User: The target is a bacterial DUF2922 domain-containing protein.

Target sequence (residues cited without a prefix): MNPIEITYRYLVDWMNAKGEMVQNTIAATSMQDAMTEIQEIEGTPFSINGSGKPRFVNIRQIDQEIRED

Starting antibody Fv (heavy H: and light L:, each numbered sequentially): VH: QVQLQQSGPRLVRPSQTLSLTCAISGDSINTNYEKLSWIRQSPSRGLEWLGRTVLLSNPRNDYAVSVKSRITVNPDTSRNQFTLQLNSVTPEDTALYYCARRHRPIMGGKRIRKFYWGQGTLVTVSS VL: QSALTQPASVSGSPGQSITISCTGTSSDIGGGYLVNWYQQHPDKAPKVLLYEDSKRPSGVSSRFSGSKSGNTASLTISGLQAEDQADYHCSSRDYGESWVFGGGTKLTVL

A model of the two together, with the target as the first chain:
């Protein structure tokens, strides 16, 4: 994305690698970008089956933020 | 280019606090997509991850179990740096200490990854 | 207690391919946790060679590739060159929310 970069703030709930529910706000270009950052924080892709890996719970967009070059 | 420059003492006495600073030049630390880490290396234990801070709206700190009672990693975005504080050191804390940064900027419409390491600081803990 | 097992050394001749293994357990690699690989030349900091099992940062040659199956990750270096002589480390996150490293592998290019 050249010269204008559009980001949003997402409120995300997930279960971390220890099985604890956590929440944070992530500035990202998409829900997928936000989820990718969380997966890198957790060190593994989200589990679909909930077998003790991080598990996505909820994500919603809460505002828009615009960044420029 | 972007560089991580480490500073701090080379000799620390047992029971004291080891404090190291990692300063970033050529780029600014954001409050998003930054993982700022400390890793150490010794002949007997190889590479050992100590801890990190992840810059989110609510910053997340994670510490290795072996040191979590004694360690703090603090970002200081106003000074474009982050620190390691390791309390109550013993000779077993003697090692080469590295700071490391993972950043995920957007380039060409795509989120990419950049990895940076400091030059290393050899810290000896002895009487 | 190195949680990840690597061979202590491997060797190869210029132009050959070599593979370095990194074996963990169901609590790390086998649990689906992502593997990074690092290259470290003497007296230098490590650098990230591969992340997320097989992805290359910008500037890393396509001669370096990674794979993972079960509890074992593998780094393959094709077209071996003299400058590939270095120490190679792997890492993974474990279930206890720490990162763990392998013991390192010294690659000698003959």
């Amino acid at each position: 994305m050249n010269p204008i970069e559009i980001t949003y703030r997402y409120l995300v709930d997930w279960m971390n690698a220890k099985g604890e529910m956590v929440q944070n706000t992530i500035a990202a270009t998409s829900m997928q970008d936000a989820m990718t950052e969380i997966q890198e924080i957790e060190g593994t892709p989200f589990s679909i089956n909930g077998s003790g890996k991080p598990r996505f719970v909820n994500i919603r967009q809460i505002d828009q933020e615009i960044r420029e070059d | 280019q972007v560089q991580l420059q480490q500073s701090g003492p080379r000799l620390v006495r047992p029971s004291q606090t080891l404090s190291l600073t990692c300063a970033i030049s050529g780029d600014s630390i954001n409050t998003n997509y930054e993982k700022l880490s400390w890793i150490r290396q010794s002949p007997s234990r190889g590479l050992e991850w100590l801890g990190r801070t992840v810059l989110l709206s609510n910053p997340r700190n994670d510490y290795a179990v072996s040191v979590k009672s004694r360690i703090t990693v603090n970002p200081d975005t106003s000074r474009n740096q982050f620190t390691l504080q390791l309390n109550s050191v013993t000779p077993e804390d003697t090692a080469l200490y590295y700071c490391a940064r993972r950043h995920r900027p957007i380039m060409g419409g795509k989120r990419i990854r950049k990895f940076y390491w400091g030059q290393g600081t050899l810290v000896t803990v002895s009487s | 207690q190195s949680a990840l097992t690597q061979p202590a050394s491997v060797s190869g001749s210029p132009g050959q391919s070599i593979t370095i293994s990194c074996t963990g357990t169901s609590s790390d690699i086998g649990g689906g946790y992502l593997v990074n690989w690092y290259q470290q030349h003497p007296d230098k900091a490590p650098k990230v060679l591969l992340y997320e099992d097989s992805k290359r940062p910008s500037g890393v040659s396509s001669r370096f590739s990674g794979s993972k199956s079960g509890n074992t990750a593998s780094l393959t270096i094709s077209g071996l060159q003299a400058e590939d002589q270095a120490d190679y480390h792997c890492s993974s996150r474990d279930y206890g929310e720490s990162w763990v490293f392998g013991g390192g592998t010294k690659l000698t290019v003959l």

Advisor: All structures and outcomes here are computed predictions, plausible but untested by experiment.

User: What do H:S57Q in CDR-H2 and L:G32D in CDR-L1 do?

Advisor: They reduce predicted binding, so the starting design remains the incumbent. H:S57 originally hydrogen-bonds to the backbone of the target's T25, and the L:G32 backbone to T44. The variant cannot be placed reliably, leaving the cause unclear.

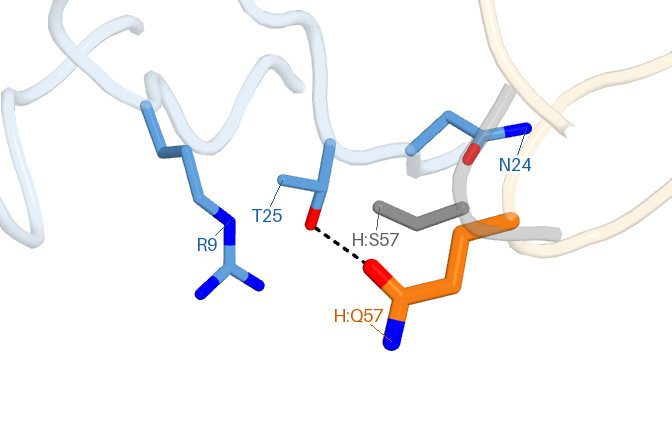
H:S57Q is shown near R9, N24 and T25, with the old side chain gray, the new one orange and target residues blue. Throughout, dashed lines are the polar contacts of just the one model drawn; the discussion ignores those that don't recur across predictions.

User: What about H:R102H in CDR-H3 with L:W99L in CDR-L3?

Advisor: Predicted binding improves, and this becomes the incumbent. H:R102 forms salt bridges with the helical residues E37 and E40, whereas histidine only grazes E40. L:W99 brushes I41, and leucine makes no lasting contact. These losses do not explain the gain, and neither substitution can be credited alone.

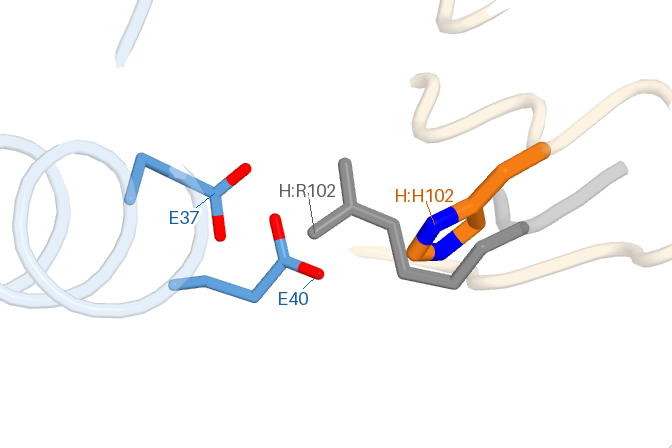
H:R102H is shown with E37 and E40.

User: And adding H:G108H in CDR-H3 and L:G31N in CDR-L1?

Advisor: That pair lowers predicted binding and is dropped. Histidine replaces a faint E5 contact with packing on D69, while asparagine skims P45 instead of T44. Elsewhere, H:R52 and L:L34 lose hydrogen bonds to the backbones of I41 and G43, which may outweigh the contacts gained.

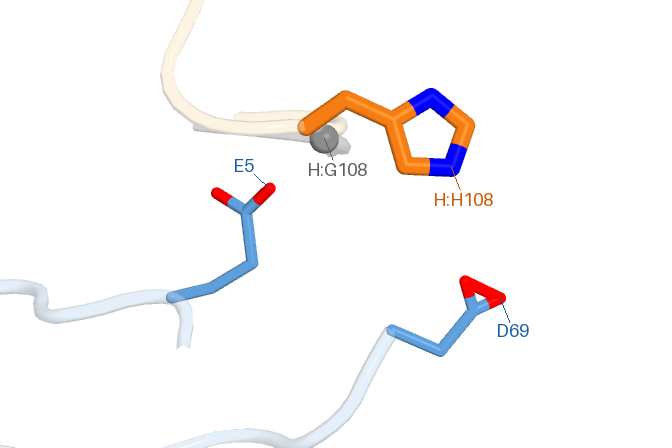
H:G108H is shown with E5 and D69.

User: How do H:S57P and, in CDR-L3, L:E97R fare?

Advisor: Predicted binding is reduced, so the incumbent stays. Proline rests against T25 but loses serine's backbone hydrogen bond to N24. Arginine turns a likely repulsion from E42 into a salt bridge, yet brings positive charge beside K18, where glutamate packed. Either trade could be costly.

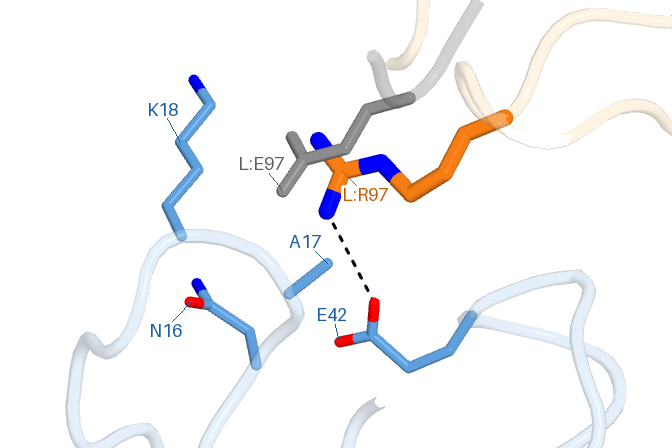
L:E97R is shown with K18 and E42.

User: What happens with H:N58D in CDR-H2 and L:Y33V in CDR-L1?

Advisor: The variant has reduced predicted binding and is set aside. Aspartate keeps the backbone bond to N24 but loses the bond to Q23's backbone, plausibly because it lacks asparagine's donor group. The smaller valine covers only T44, where tyrosine also reaches G43.

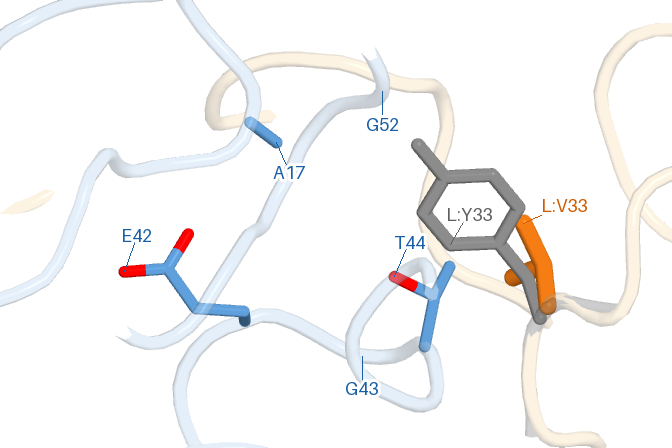
L:Y33V is shown with G43 and T44.

User: What about H:L56M in CDR-H2 with H:R104F in CDR-H3?

Advisor: Predicted binding is essentially unchanged, and the incumbent holds. Methionine extends leucine's packing on N24 to I26 and I41. Phenylalanine only brushes E37, giving up arginine's salt bridge there and its packing on E40. A gain and a loss may cancel.

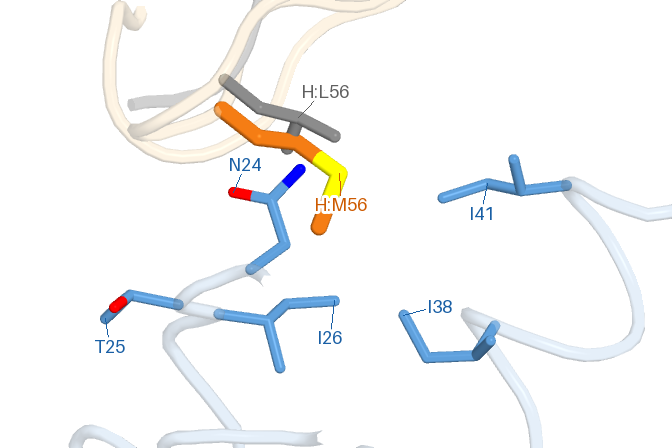
H:L56M is shown with N24, I26 and I41.

User: And L:G32L alone?

Advisor: It reduces predicted binding, so glycine stays. The backbone hydrogen bond to T44 disappears, and leucine makes only glancing contact with P45 and S47. Glycine probably permits a close approach or backbone shape that larger residues hinder.

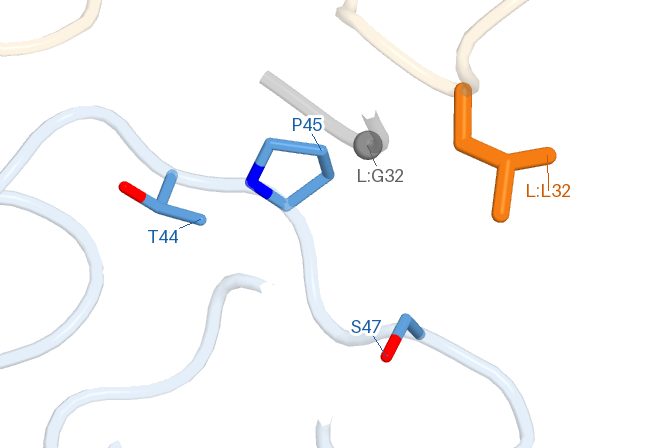
L:G32L is shown with T44, P45 and S47.

User: What do H:V54A and H:S57R do together in CDR-H2?

Advisor: Predicted binding falls sharply, and neither is kept. In the incumbent, H:V54 sits against I41 and the H:S57 backbone bonds to N24. No dependable pose emerges for the variant, so lost hydrophobic packing and crowding by arginine are only possibilities.

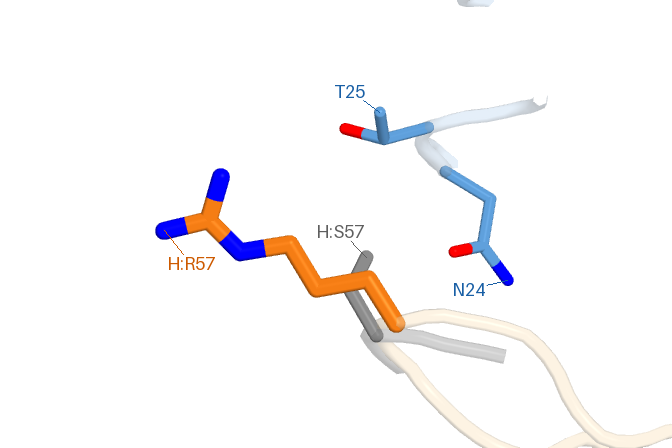
H:S57R is shown with N24 and T25.

User: How about H:N32L in CDR-H1 with L:R93E in CDR-L3?

Advisor: This greatly reduces predicted binding and is discarded. Beforehand, H:N32 just reaches R9 and L:R93 lies against G43. The new arrangement is uncertain, but glutamate near the acidic E40 and E42 could be repelled.

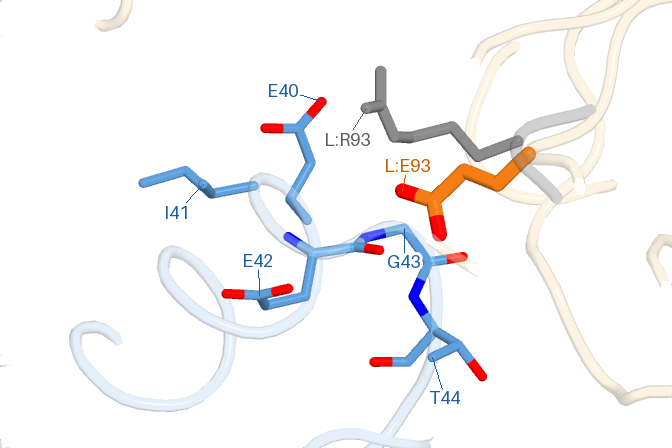
L:R93E is shown near E40, E42 and G43, with the variant overlaid on the earlier design's pose.

User: What follows from H:R104S and H:R111L in CDR-H3?

Advisor: Predicted binding is reduced, and the incumbent stands. H:R104 loses its salt bridge to E37, while H:R111 loses bridges to D33 and E37 and a hydrogen bond to A27's backbone. Both replacements merely skim the acidic helix, suggesting that it favors some positive charge opposite it.

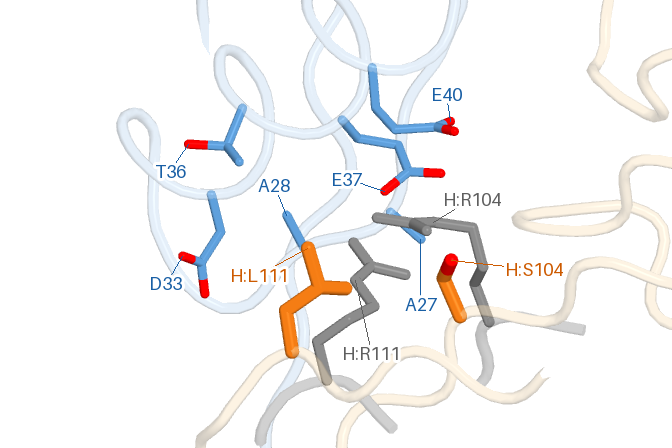
H:R111L and H:R104S are shown with A27, D33, E37 and E40.

User: And L:L34F in CDR-L1?

Advisor: Predicted binding is improved, making this the new incumbent. Phenylalanine keeps leucine's backbone-to-backbone hydrogen bond with G43 and extends its packing from G43 to T44 and P45. The broad ring appears to cover this target loop more fully without disturbing the backbone pairing.

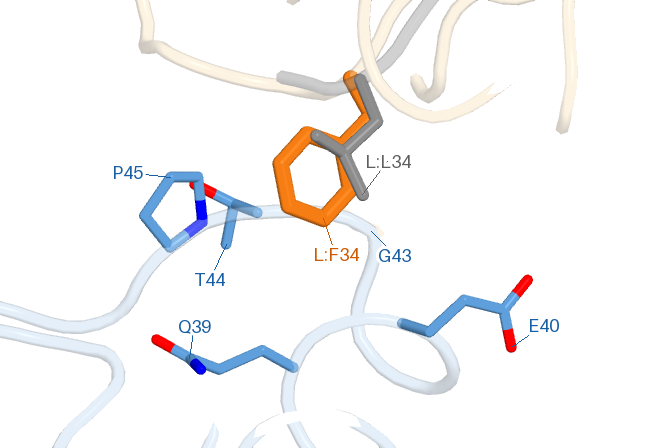
L:L34F is shown with G43, T44 and P45.

User: What about H:L56F with L:F34S?

Advisor: A large reduction in predicted binding rules this variant out. The incumbent's H:L56 lies against N24 and I26, and L:F34 covers G43 through P45. The variant has no trustworthy pose, though serine probably sacrifices that coverage and phenylalanine may crowd the target strand.

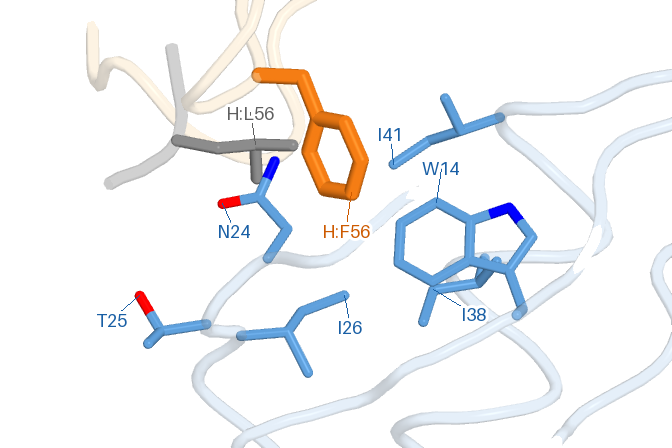
H:L56F is shown with N24, I26 and I41.

User: How do H:I106V in CDR-H3 and L:Y33Q compare with the incumbent?

Advisor: They reduce predicted binding and are left behind. Valine keeps isoleucine's T29 contact but exchanges A28 for E5 and T7. Glutamine retains T44 and loses G43, as valine did at L:Y33, hinting that the aromatic ring is useful there.

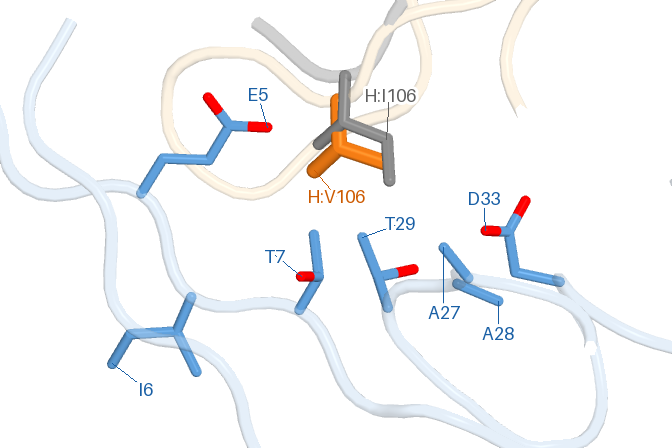
H:I106V is shown with E5, T7, A28 and T29.

User: What about H:K35I in CDR-H1 with H:R104F?

Advisor: Together they improve predicted binding, and both enter the incumbent. Isoleucine gives up lysine's salt bridge to E40 and lightly touches I41. Phenylalanine trades arginine's bridge to E37 for packing on E40. Meanwhile, H:Y33 gains packing on I26 and E37 and a hydrogen bond to E37, which may repay the lost charge pairs. H:R104F brought no net gain alongside H:L56M, so it cannot take the credit alone.

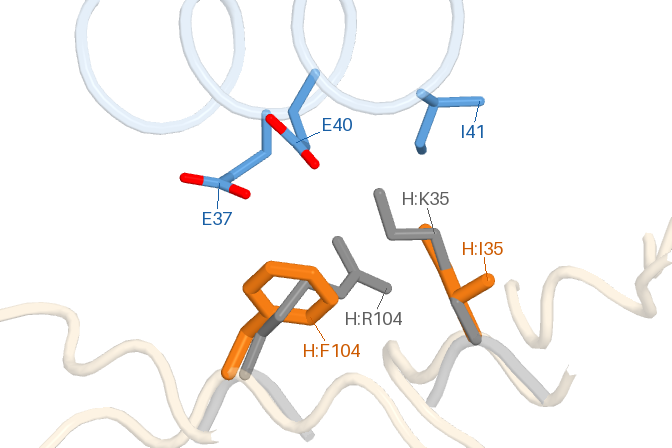
H:R104F and H:K35I are shown with E37, E40 and I41.

User: And H:V54R with H:N58Q?

Advisor: Predicted binding is much reduced, so neither carries forward. Arginine keeps valine's I41 contact and adds salt bridges to E37 and E40, while glutamine preserves the backbone bond to N24. However, H:Y33 loses its hold on I26 and E37. Arginine may displace it, at a cost the new bridges cannot cover.

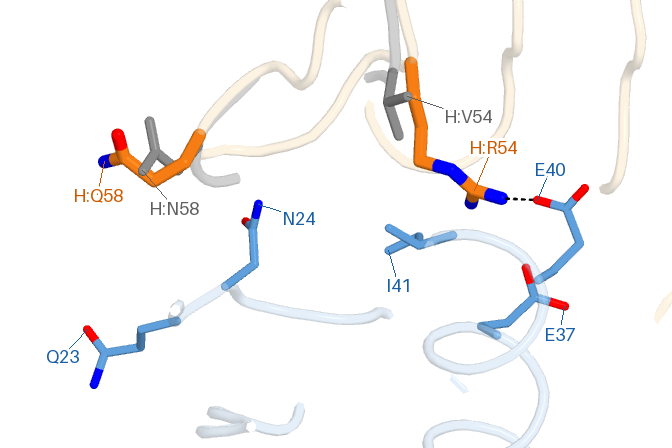
H:V54R and H:N58Q are shown with N24, E37, E40 and I41.

User: What do H:R113N in CDR-H3 and L:Y33N do?

Advisor: They cut predicted binding steeply, leaving the incumbent in place. H:R113's salt bridges to E37 and E40 give way to a marginal E37 contact. L:N33 hydrogen-bonds to T44 where tyrosine packed, and L:G32 loses its own bond to T44. Both sites plausibly contribute.

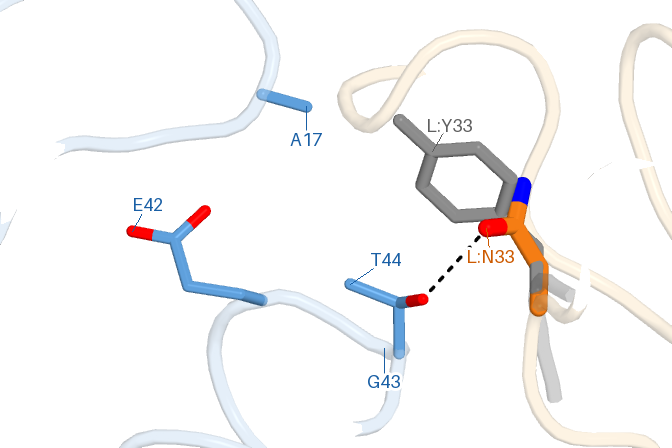
L:Y33N is shown with G43 and T44.

User: How about H:S57T with H:I106H?

Advisor: Predicted binding is strongly reduced, and the pair is rejected. In this incumbent, H:S57 hydrogen-bonds to R9 and rests on T25, but threonine only grazes them. Histidine keeps T29 and loses A28. H:Y33 and H:R113 also lose their bonds to E37, suggesting that the disturbance spreads.

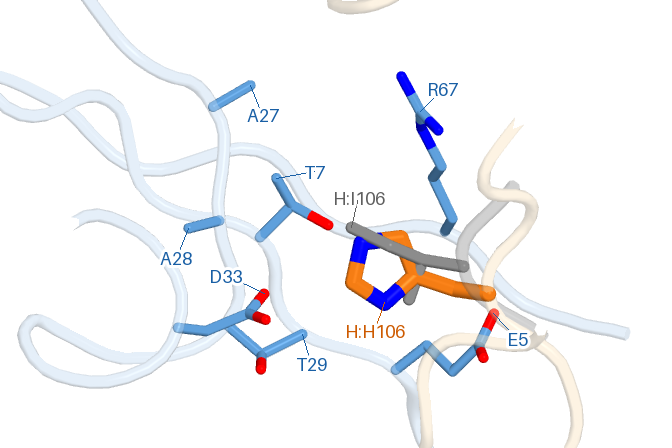
H:I106H is shown with A28 and T29.

User: Which design comes out best overall, and what does this target want from a binder?

Advisor: The best carries H:K35I, H:R102H, H:R104F, L:L34F and L:W99L, with a confidently modelled interface and predicted binding far above the start.

Its sequence is: VH: QVQLQQSGPRLVRPSQTLSLTCAISGDSINTNYEILSWIRQSPSRGLEWLGRTVLLSNPRNDYAVSVKSRITVNPDTSRNQFTLQLNSVTPEDTALYYCARHHFPIMGGKRIRKFYWGQGTLVTVSS VL: QSALTQPASVSGSPGQSITISCTGTSSDIGGGYFVNWYQQHPDKAPKVLLYEDSKRPSGVSSRFSGSKSGNTASLTISGLQAEDQADYHCSSRDYGESLVFGGGTKLTVL

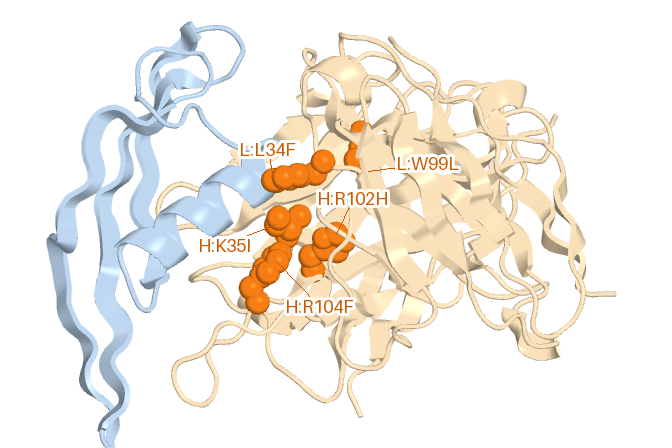
The final complex shows the target in pale blue, the binder in pale orange and side chains that differ from the start as orange spheres.

The predictions favor arginines at H:R111 and H:R113 facing the acidic helix at D33, E37 and E40, with H:Y33 free to reach I26 and E37. Nearby, H:I35, H:H102 and H:F104 suit the surface without salt bridges, so more charge pairs are not automatically better.

Along the strand from N24 toward T29, and at neighboring I41, they favor aliphatic packing from H:V54, H:L56 and H:I106, with compact polar residues at H:S57 and H:N58. On the loop from G43 to P45, they favor glycine at L:G32 and aromatic rings at L:Y33 and L:F34, with the backbone hydrogen bonds intact.

They argue against bulk at L:G32 or H:S57, acid at L:R93, removing the charge of H:R111 or H:R113, and crowding H:Y33. Only L:G32L and L:L34F are assessed singly, so the other preferences are inferences from paired substitutions and modelled contacts.